# A minibinder interface on proteasome assembly chaperone 3

A phenylalanine projecting from a loop was the most distinctive residue of the site studied on proteasome assembly chaperone 3 from Chironomidae. Beside it lay a partly hydrophobic stretch of β-sheet bordered by charged residues. The binder was a helical protein of 91 residues.

Target sequence: MPTNNEAFEYLEAFEISGEHTEFVVQKFQNRTLIIITQFNKIGNFYTVKNQVFNDQNALASRSTQIFDIQQKFGPQSIEIEGAVRYLMNFIDTSHEILISLSLKNPEEIEKEILDKIKDVLTKISVLMK

Starting binder: MALRIFDKMLKRLFGIDEEDFERMNDKELKKRLKGFDFSEHDVEDLFEIFSELLEEAREILEKQGMTEEDEEKLEGMENMIDKLFKYYKRR

Structure prediction before any mutation:
């Protein structure tokens, strides 16, 4: 009997621009848990729902993703929420996502750092299929 | 697996894991948690989500053949989540 056949797990750490960055992805039946942290702590949580599955416009489903992002924990941050919105374009969002994006410098997110995180998520997305 | 990831998440979030929680009395626990600030509107939703994830972890372990150690750990995590939720709700 396969023991983890119904759940996807990813647990790795990388140095991204000199910062130890942990990636955790755990697929559950109704949600996918994503944790990305650069300082061994969780500072926030967001839920993400992809509204394209409720959109009857066929062109919207092919070219536009609209995310309902709600913060569940942590201080409000336009920068982190925007980064979450960007990153959700690169992973399967057919199920609700529970994500923490805990960056060391959340007030000024360098594009290079965000793009490297995106590259890791893109790799994880391929592994999840 | 699922318990390991959940334990890591709790440790990263609260600074304690299930074993730490079991060793602390209520006074020590309240002191440790005093610095965490949850908004009133999000606490119930977040802990409900944690409870749902833990239930799914239980289902996975039951399919795999849950050991007595797995059950004790799972029950400890369930108790931890419940007490943390009650702590923040009754402020």
């Amino acid at each position: 009997m396969p023991t983890n056949n119904e759940a996807f797990e990813y647990l790795e750490a990388f140095e991204i621009s000199g910062e130890h960055t942990e990636f955790v992805v755990q697929k559950f039946q109704n949600r996918t848990l994503i944790i990305i942290t650069q300082f061994n702590k969780i500072g926030n949580f967001y839920t993400v729902k992809n509204q394209v599955f409720n959109d009857q416009n066929a062109l919207a489903s092919r070219s536009t993703q609209i995310f309902d992002i709600q913060q569940k924990f942590g201080p409000q941050s336009i920068e982190i929420e925007g980064a979450v919105r960007y990153l959700m374009n690169f992973i399967d969002t057919s199920h609700e996502i529970l994500i923490s994006l805990s960056l060391k410098n959340p007030e000024e997110i360098e594009k290079e750092i965000l793009d490297k995180i995106k590259d890791v998520l893109t790799k994880i997305s391929v592994l999840m299929k | 697996m699922a318990l390991r990831i959940f334990d890591k998440m709790l440790k990263r979030l609260f600074g304690i894991d299930e074993e730490d929680f079991e060793r602390m009395n209520d006074k020590e626990l309240k002191k440790r948690l005093k610095g965490f600030d949850f908004s009133e509107h999000d606490v119930e939703d977040l802990f409900e989500i944690f409870s749902e994830l833990l239930e799914e972890a239980r289902e996975i372990l039951e399919k795999q053949g849950m050991t007595e150690e797995d059950e004790e750990k799972l029950e400890g995590m369930e108790n931890m989540i419940d007490k943390l939720f009650k702590y923040y709700k009754r402020r």

Binder helix 1 initially lay across target Val24, Ile35 and Ile42, while helix 4 ran from target Phe73 to Phe28. All structures and effects were computed, by comparing predicted interfaces, and none was measured. Each mutant was built on, and judged against, the current lead, the best design up to that point.

## The hydrophobic face and its aromatic ends

Phe38→Leu + Leu53→Phe made the binder far less likely to bind, by the model. Binder Phe38, in a loop, had rested on target Phe73, and Leu53, in helix 4, on target Phe28. The mutant could not be placed reliably on the target, so its contacts were unknown and neither change could be singled out. The starting design remained the lead.

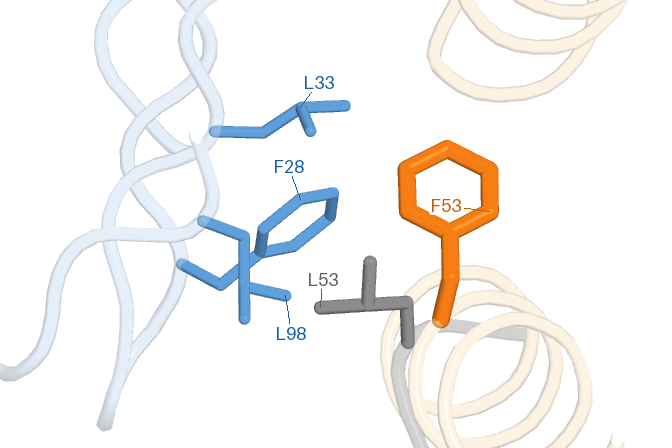
Leu53→Phe near target Phe28, Leu33 and Leu98, with the old side chain gray, the new one orange and target residues blue. Only one of the repeated predictions is pictured each time, with dashes for its possible hydrogen bonds; some don't hold up in repeat predictions, and the text doesn't count them.

Met9→Ile, in helix 1, weakened the modelled interaction and was dropped. Methionine had reached target Leu33, Ile35, Ile42 and Phe45, whereas isoleucine met only Ile35 and Ile42. Binder Phe6 gained contact with target Phe28, but binder Asp45 lost its salt bridge to target Lys72. A long, flexible side chain probably fitted this broad patch better than a short, branched one.

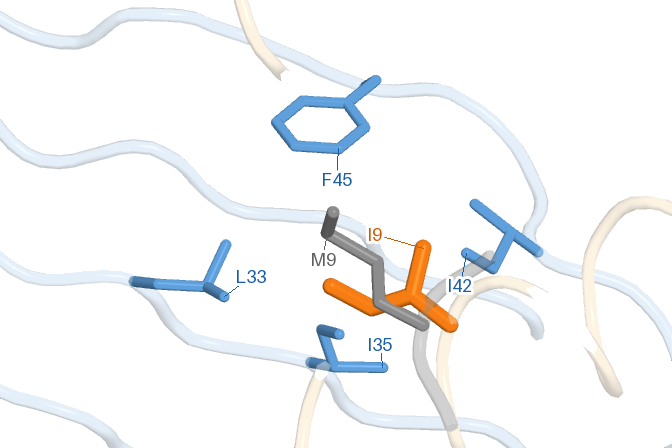
Met9→Ile among target Leu33, Ile35, Ile42 and Phe45.

Ile60→Leu, in helix 4, was superior by the score and became the current lead. Isoleucine had only grazed target Ala7, while leucine packed against both Ala7 and Phe28. Moving the branch one carbon outward apparently brought nonpolar surface within their reach.

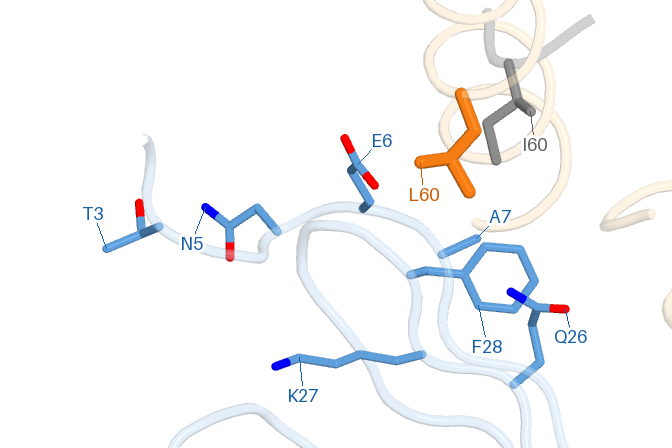
Ile60→Leu beside target Ala7 and Phe28.

For Met9→Leu + Ile49→Glu, the predicted effect was strongly negative, and the pair was discarded. Leu9 kept target Ile35 but lost Ile42 and Phe45. In helix 4, Ile49 had lightly brushed target Arg31, Thr47 and Leu98; glutamate formed salt bridges with Arg31 and Lys72 but also approached the like charge of Glu96. Lost packing, repulsion or both could have outweighed the new bridges.

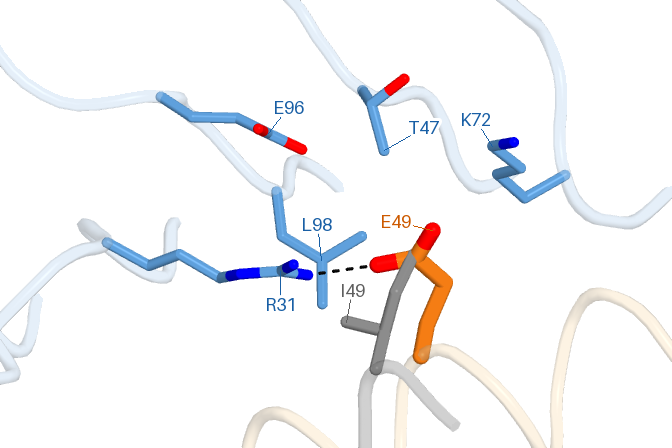
Ile49→Glu near target Arg31, Lys72 and Glu96.

## The Asn40–Ile42 loop and the Phe28 patch

The Arg12→Val mutant, altered in helix 1, was expected to be a weaker binder and was not kept. Arginine had made a salt bridge with target Glu22 and lain along Asn40, Lys41 and Ile42, with a backbone hydrogen bond to Ile42. Valine touched Glu22 and Thr37 instead, and its backbone bond moved to Lys41. It seemed too short to cover the loop, and neighbouring contacts rearranged.

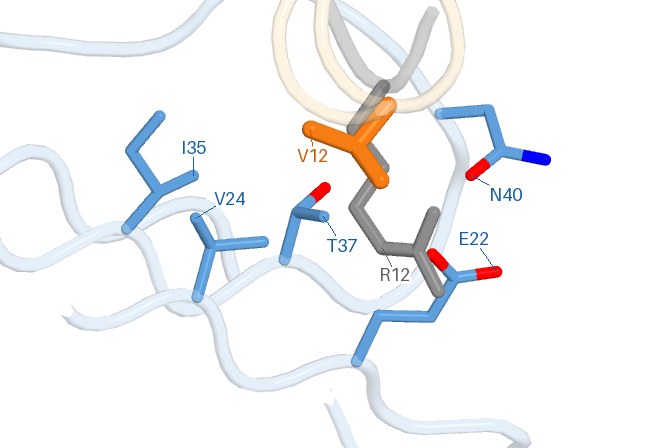
Arg12→Val near target Glu22, Thr37 and Asn40, with the old binder superposed on the new pose.

Leu53→Val was inferior by the score, leaving the lead unchanged. In the current lead, leucine touched target Phe28, Arg31 and Leu98, but valine retained only Phe28, suggesting an underfilled patch. Binder Arg12 also lost its backbone bond to target Ile42.

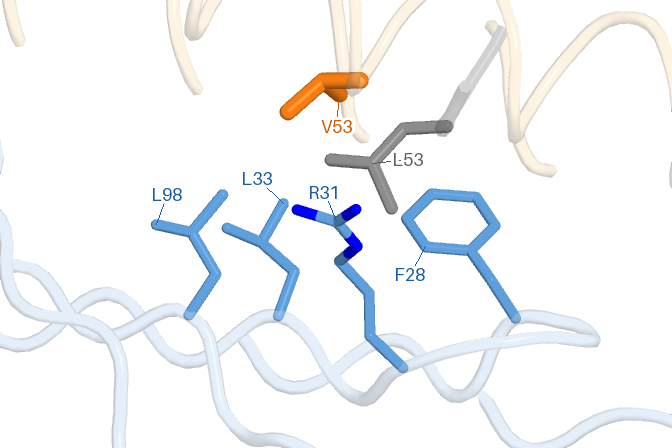
Leu53→Val beside target Phe28, Arg31, Leu33 and Leu98.

Arg12→Leu strengthened the modelled interaction and was carried forward. Leucine gave up the salt bridge to target Glu22 but preserved the packing on Asn40, Lys41 and Ile42 and the backbone bond, and added Thr37. Taken with the valine mutant, this suggested that covering the loop mattered more than charge.

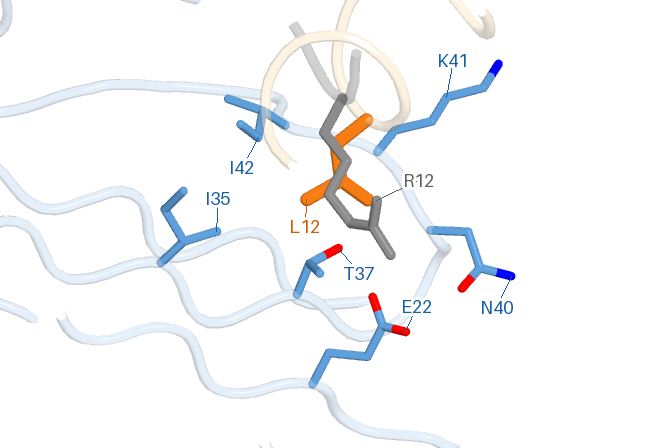
Arg12→Leu against target Thr37, Asn40, Lys41 and Ile42.

## The polar rim

With Met1→Lys + Glu56→Tyr, the design was expected to be a much weaker binder, and the lead stood. At the binder's N-terminus, both side chains merely skimmed target Glu9 and Gln26. In helix 4, Glu56 had hydrogen-bonded to target Asn30 and formed a salt bridge with Arg31. Tyrosine still packed on Phe28 and Arg31 and hydrogen-bonded to the latter, but lost Asn30 and the charge pairing. That was a plausible cause, although the changes were not tested separately.

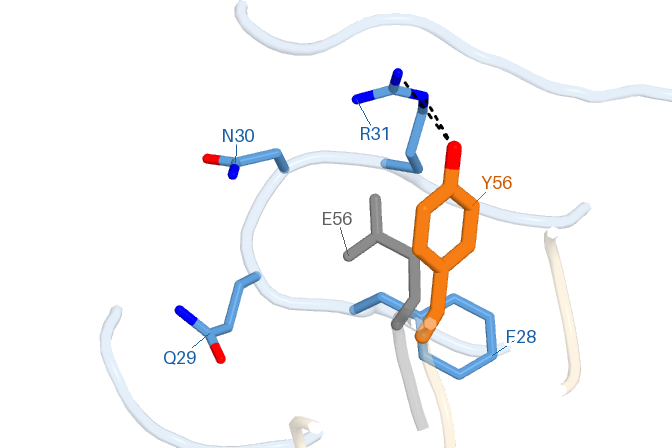
Glu56→Tyr beside target Phe28, Asn30 and Arg31.

Lys63→Arg, in helix 4, had an essentially neutral predicted effect and was not adopted. Lysine had been in marginal contact with target Asn5 and Gln29, and arginine made a hydrogen bond to Gln29. Such a peripheral bond may offer little over hydrogen bonding to water.

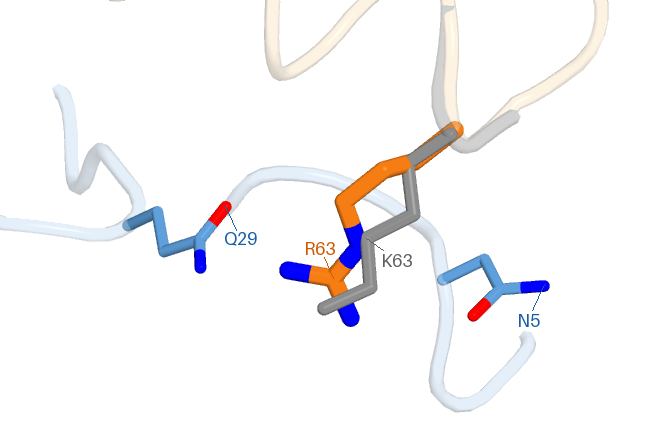
Lys63→Arg near target Asn5 and Gln29.

Met1→Ser + Phe38→Tyr made binding more likely, by the model, and gave the next lead. Where methionine had scarcely touched the target, Ser1 formed a backbone hydrogen bond with target Glu9. Tyr38 preserved the aromatic contact with target Phe73. The new bond may have helped, but the gain could not be assigned to either change alone.

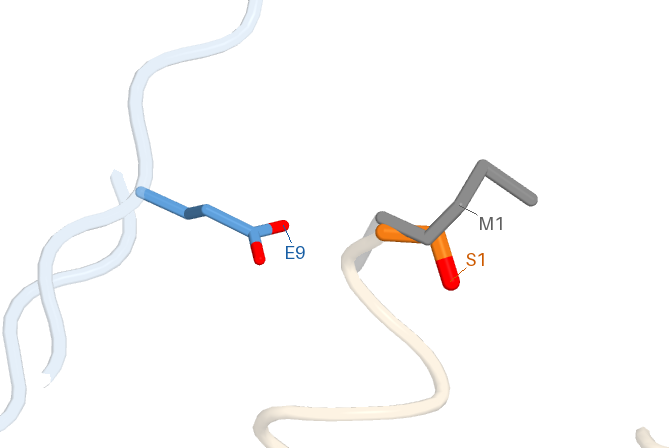
Met1→Ser next to target Glu9.

## Helix 4 between Phe28 and Phe73

Leu53→Lys + Leu60→Tyr was far inferior by the score and was rejected. Leu53 had packed on target Phe28, Leu33 and Leu98; lysine kept only Phe28 and formed a salt bridge with Glu9. Tyr60 made no stable contact where leucine had met target Ala7. The binder shifted, and its Met9, Leu12 and Ile49 lost target Ile35, Ile42 and Phe45, respectively. A charge in the nonpolar patch, a bulky ring at its edge, or both may have displaced it.

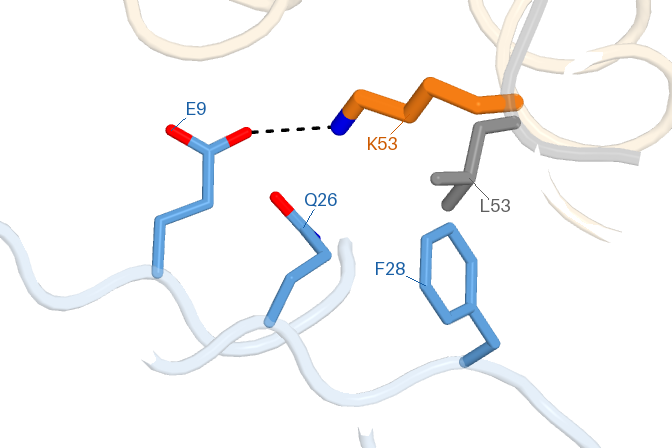
Leu53→Lys near target Glu9, Gln26 and Phe28, with the old binder superposed on the new pose.

Leu53→Ile made the modelled interaction much weaker and was set aside. Isoleucine held target Phe28 and Leu98 but lost Leu33. Like valine, it branches next to the backbone, which may have suited both the patch and the helix poorly. The small difference in contacts did not fully explain so large a drop.

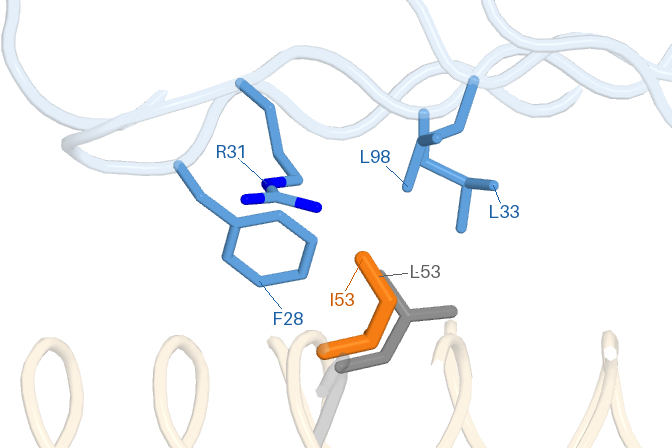
Leu53→Ile among target Phe28, Leu33 and Leu98.

The predicted effect of Asp42→Leu, in helix 4, was strongly negative, so aspartate stayed. Both side chains packed on target Phe73, and the local contacts gave no explanation. Farther away, binder Ile5, Met9 and Leu12 lost target Glu9, Ile35 and Thr37, respectively, while new contacts appeared around target Phe28 and Leu33. The change may have altered how the whole binder was seated.

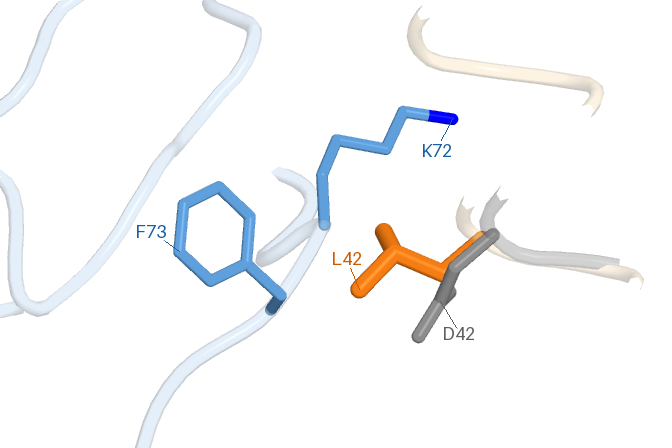
Asp42→Leu near target Lys72 and Phe73, with the old binder superposed on the new pose.

## The target loops around Ile42 and Arg31

Leu12→Lys left the binder about as likely to bind, by the model, and leucine was retained. Lysine covered the same target residues, Thr37 and Asn40 to Ile42, adding a salt bridge to Glu22 and a hydrogen bond to Asn40. Binder Met9 gained target Ile42 and Phe45, but binder Ile5 lost target Glu9 and Val24. These shifts may have cancelled out, and the result again suggested that reach mattered more than charge.

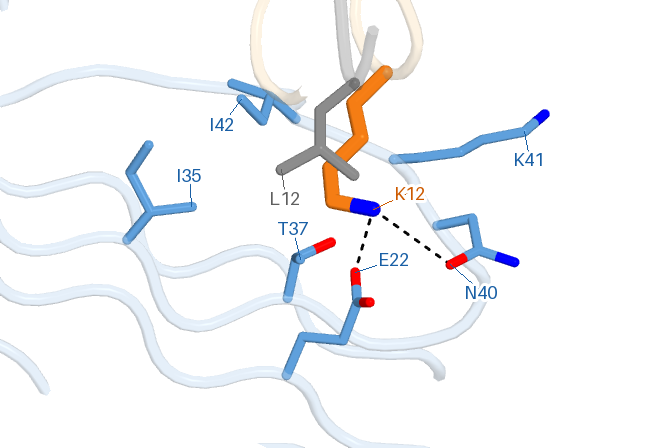
Leu12→Lys along target Glu22, Thr37 and the Asn40–Ile42 loop.

Leu13→Ile, in helix 1, was roughly equivalent by the score and did not replace the lead. Either side chain packed on target Ile42, so this contact appeared tolerant of branching.

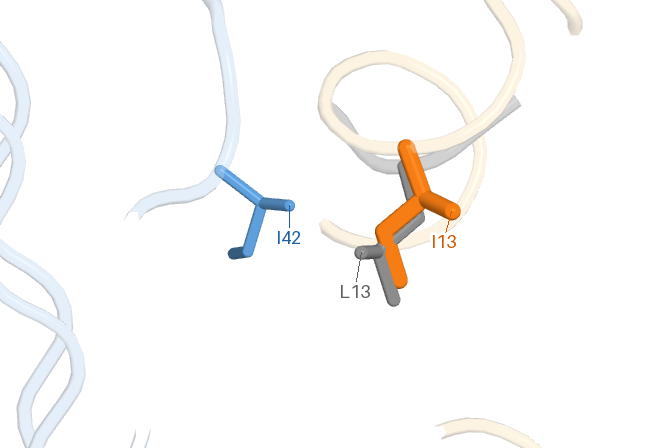
Leu13→Ile against target Ile42.

Glu56→Asp was expected to give a stronger binder and became the current lead. Aspartate kept the packing on target Phe28 and Arg31 and the salt bridge to Arg31, while binder Met9 regained target Phe45. The shorter acid may have held the bridge with less loss of flexibility, though its own contacts did not explain the gain.

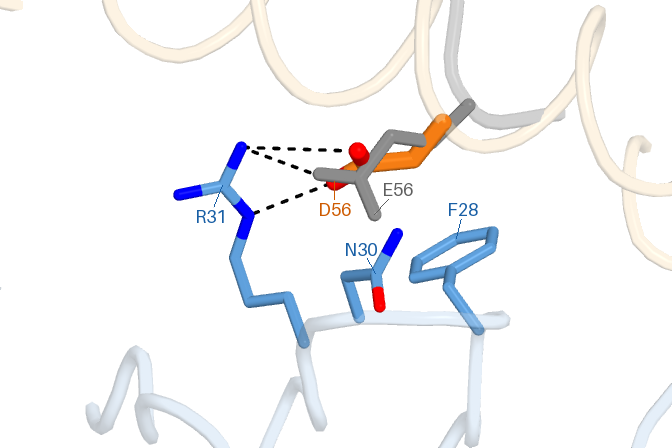
Glu56→Asp beside target Phe28, Asn30 and Arg31.

Phe21→Tyr + Lys63→Ala greatly weakened the modelled interaction and was not retained. Binder position 21, in helix 2, had no lasting target contact with either ring, and alanine, like lysine, only brushed target Gln29, no longer reaching Asn5. Binder Leu12 lost its backbone bond to target Ile42, and binder Leu46 lost target Phase45-side packing. The effect was probably indirect and could not be traced to one change.

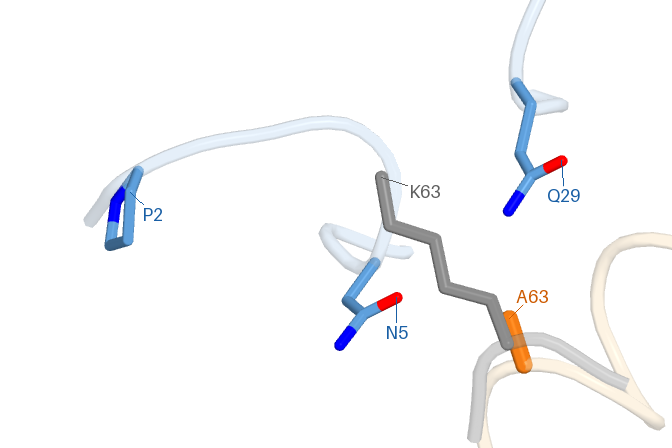
Lys63→Ala near target Pro2, Asn5 and Gln29.

## The final complex

The best design combined Met1→Ser + Arg12→Leu + Phe38→Tyr + Glu56→Asp + Ile60→Leu. It was far superior to the starting binder by the score, and its interface was predicted with confidence.

Final binder: SALRIFDKMLKLLFGIDEEDFERMNDKELKKRLKGFDYSEHDVEDLFEIFSELLEDARELLEKQGMTEEDEEKLEGMENMIDKLFKYYKRR

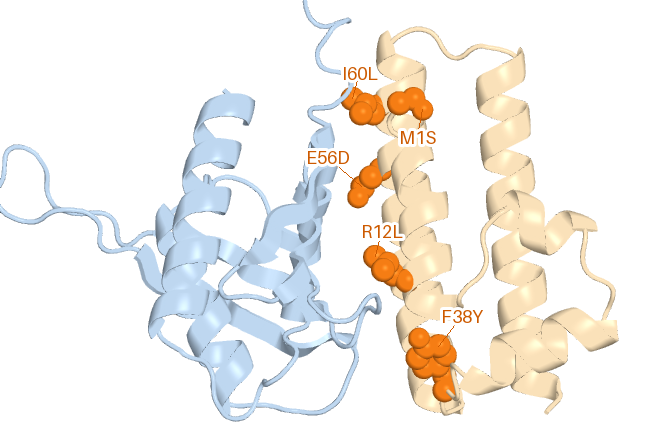
The final complex, with the target pale blue, the binder pale orange and side chains that differ from the start shown as orange spheres.

## What the target wants from a binder

The predictions favored precisely shaped nonpolar side chains at the centre: binder Leu53 against target Phe28, Leu33 and Leu98, Met9 across target Ile35 and Phe45, and Leu60 beside target Ala7. Binder position 12 did best with leucine or lysine, long enough to cover target Asn40 to Ile42, while position 13 accepted leucine or isoleucine. Binder Ile5, Leu46 and Ile49 completed the packing, although none was varied alone.

At the rim, the predictions favored aspartate at binder position 56, facing target Arg31, and at position 42, beside target Phe73. Binder Ser1 and Tyr38 were supported only as a pair.

They argued against β-branched residues at binder positions 9, 53 and 60, valine at 12 and leucine at 42. They also gave no support to trading nonpolar packing for salt bridges, since both paired mutants that did so were predicted to bind far more weakly.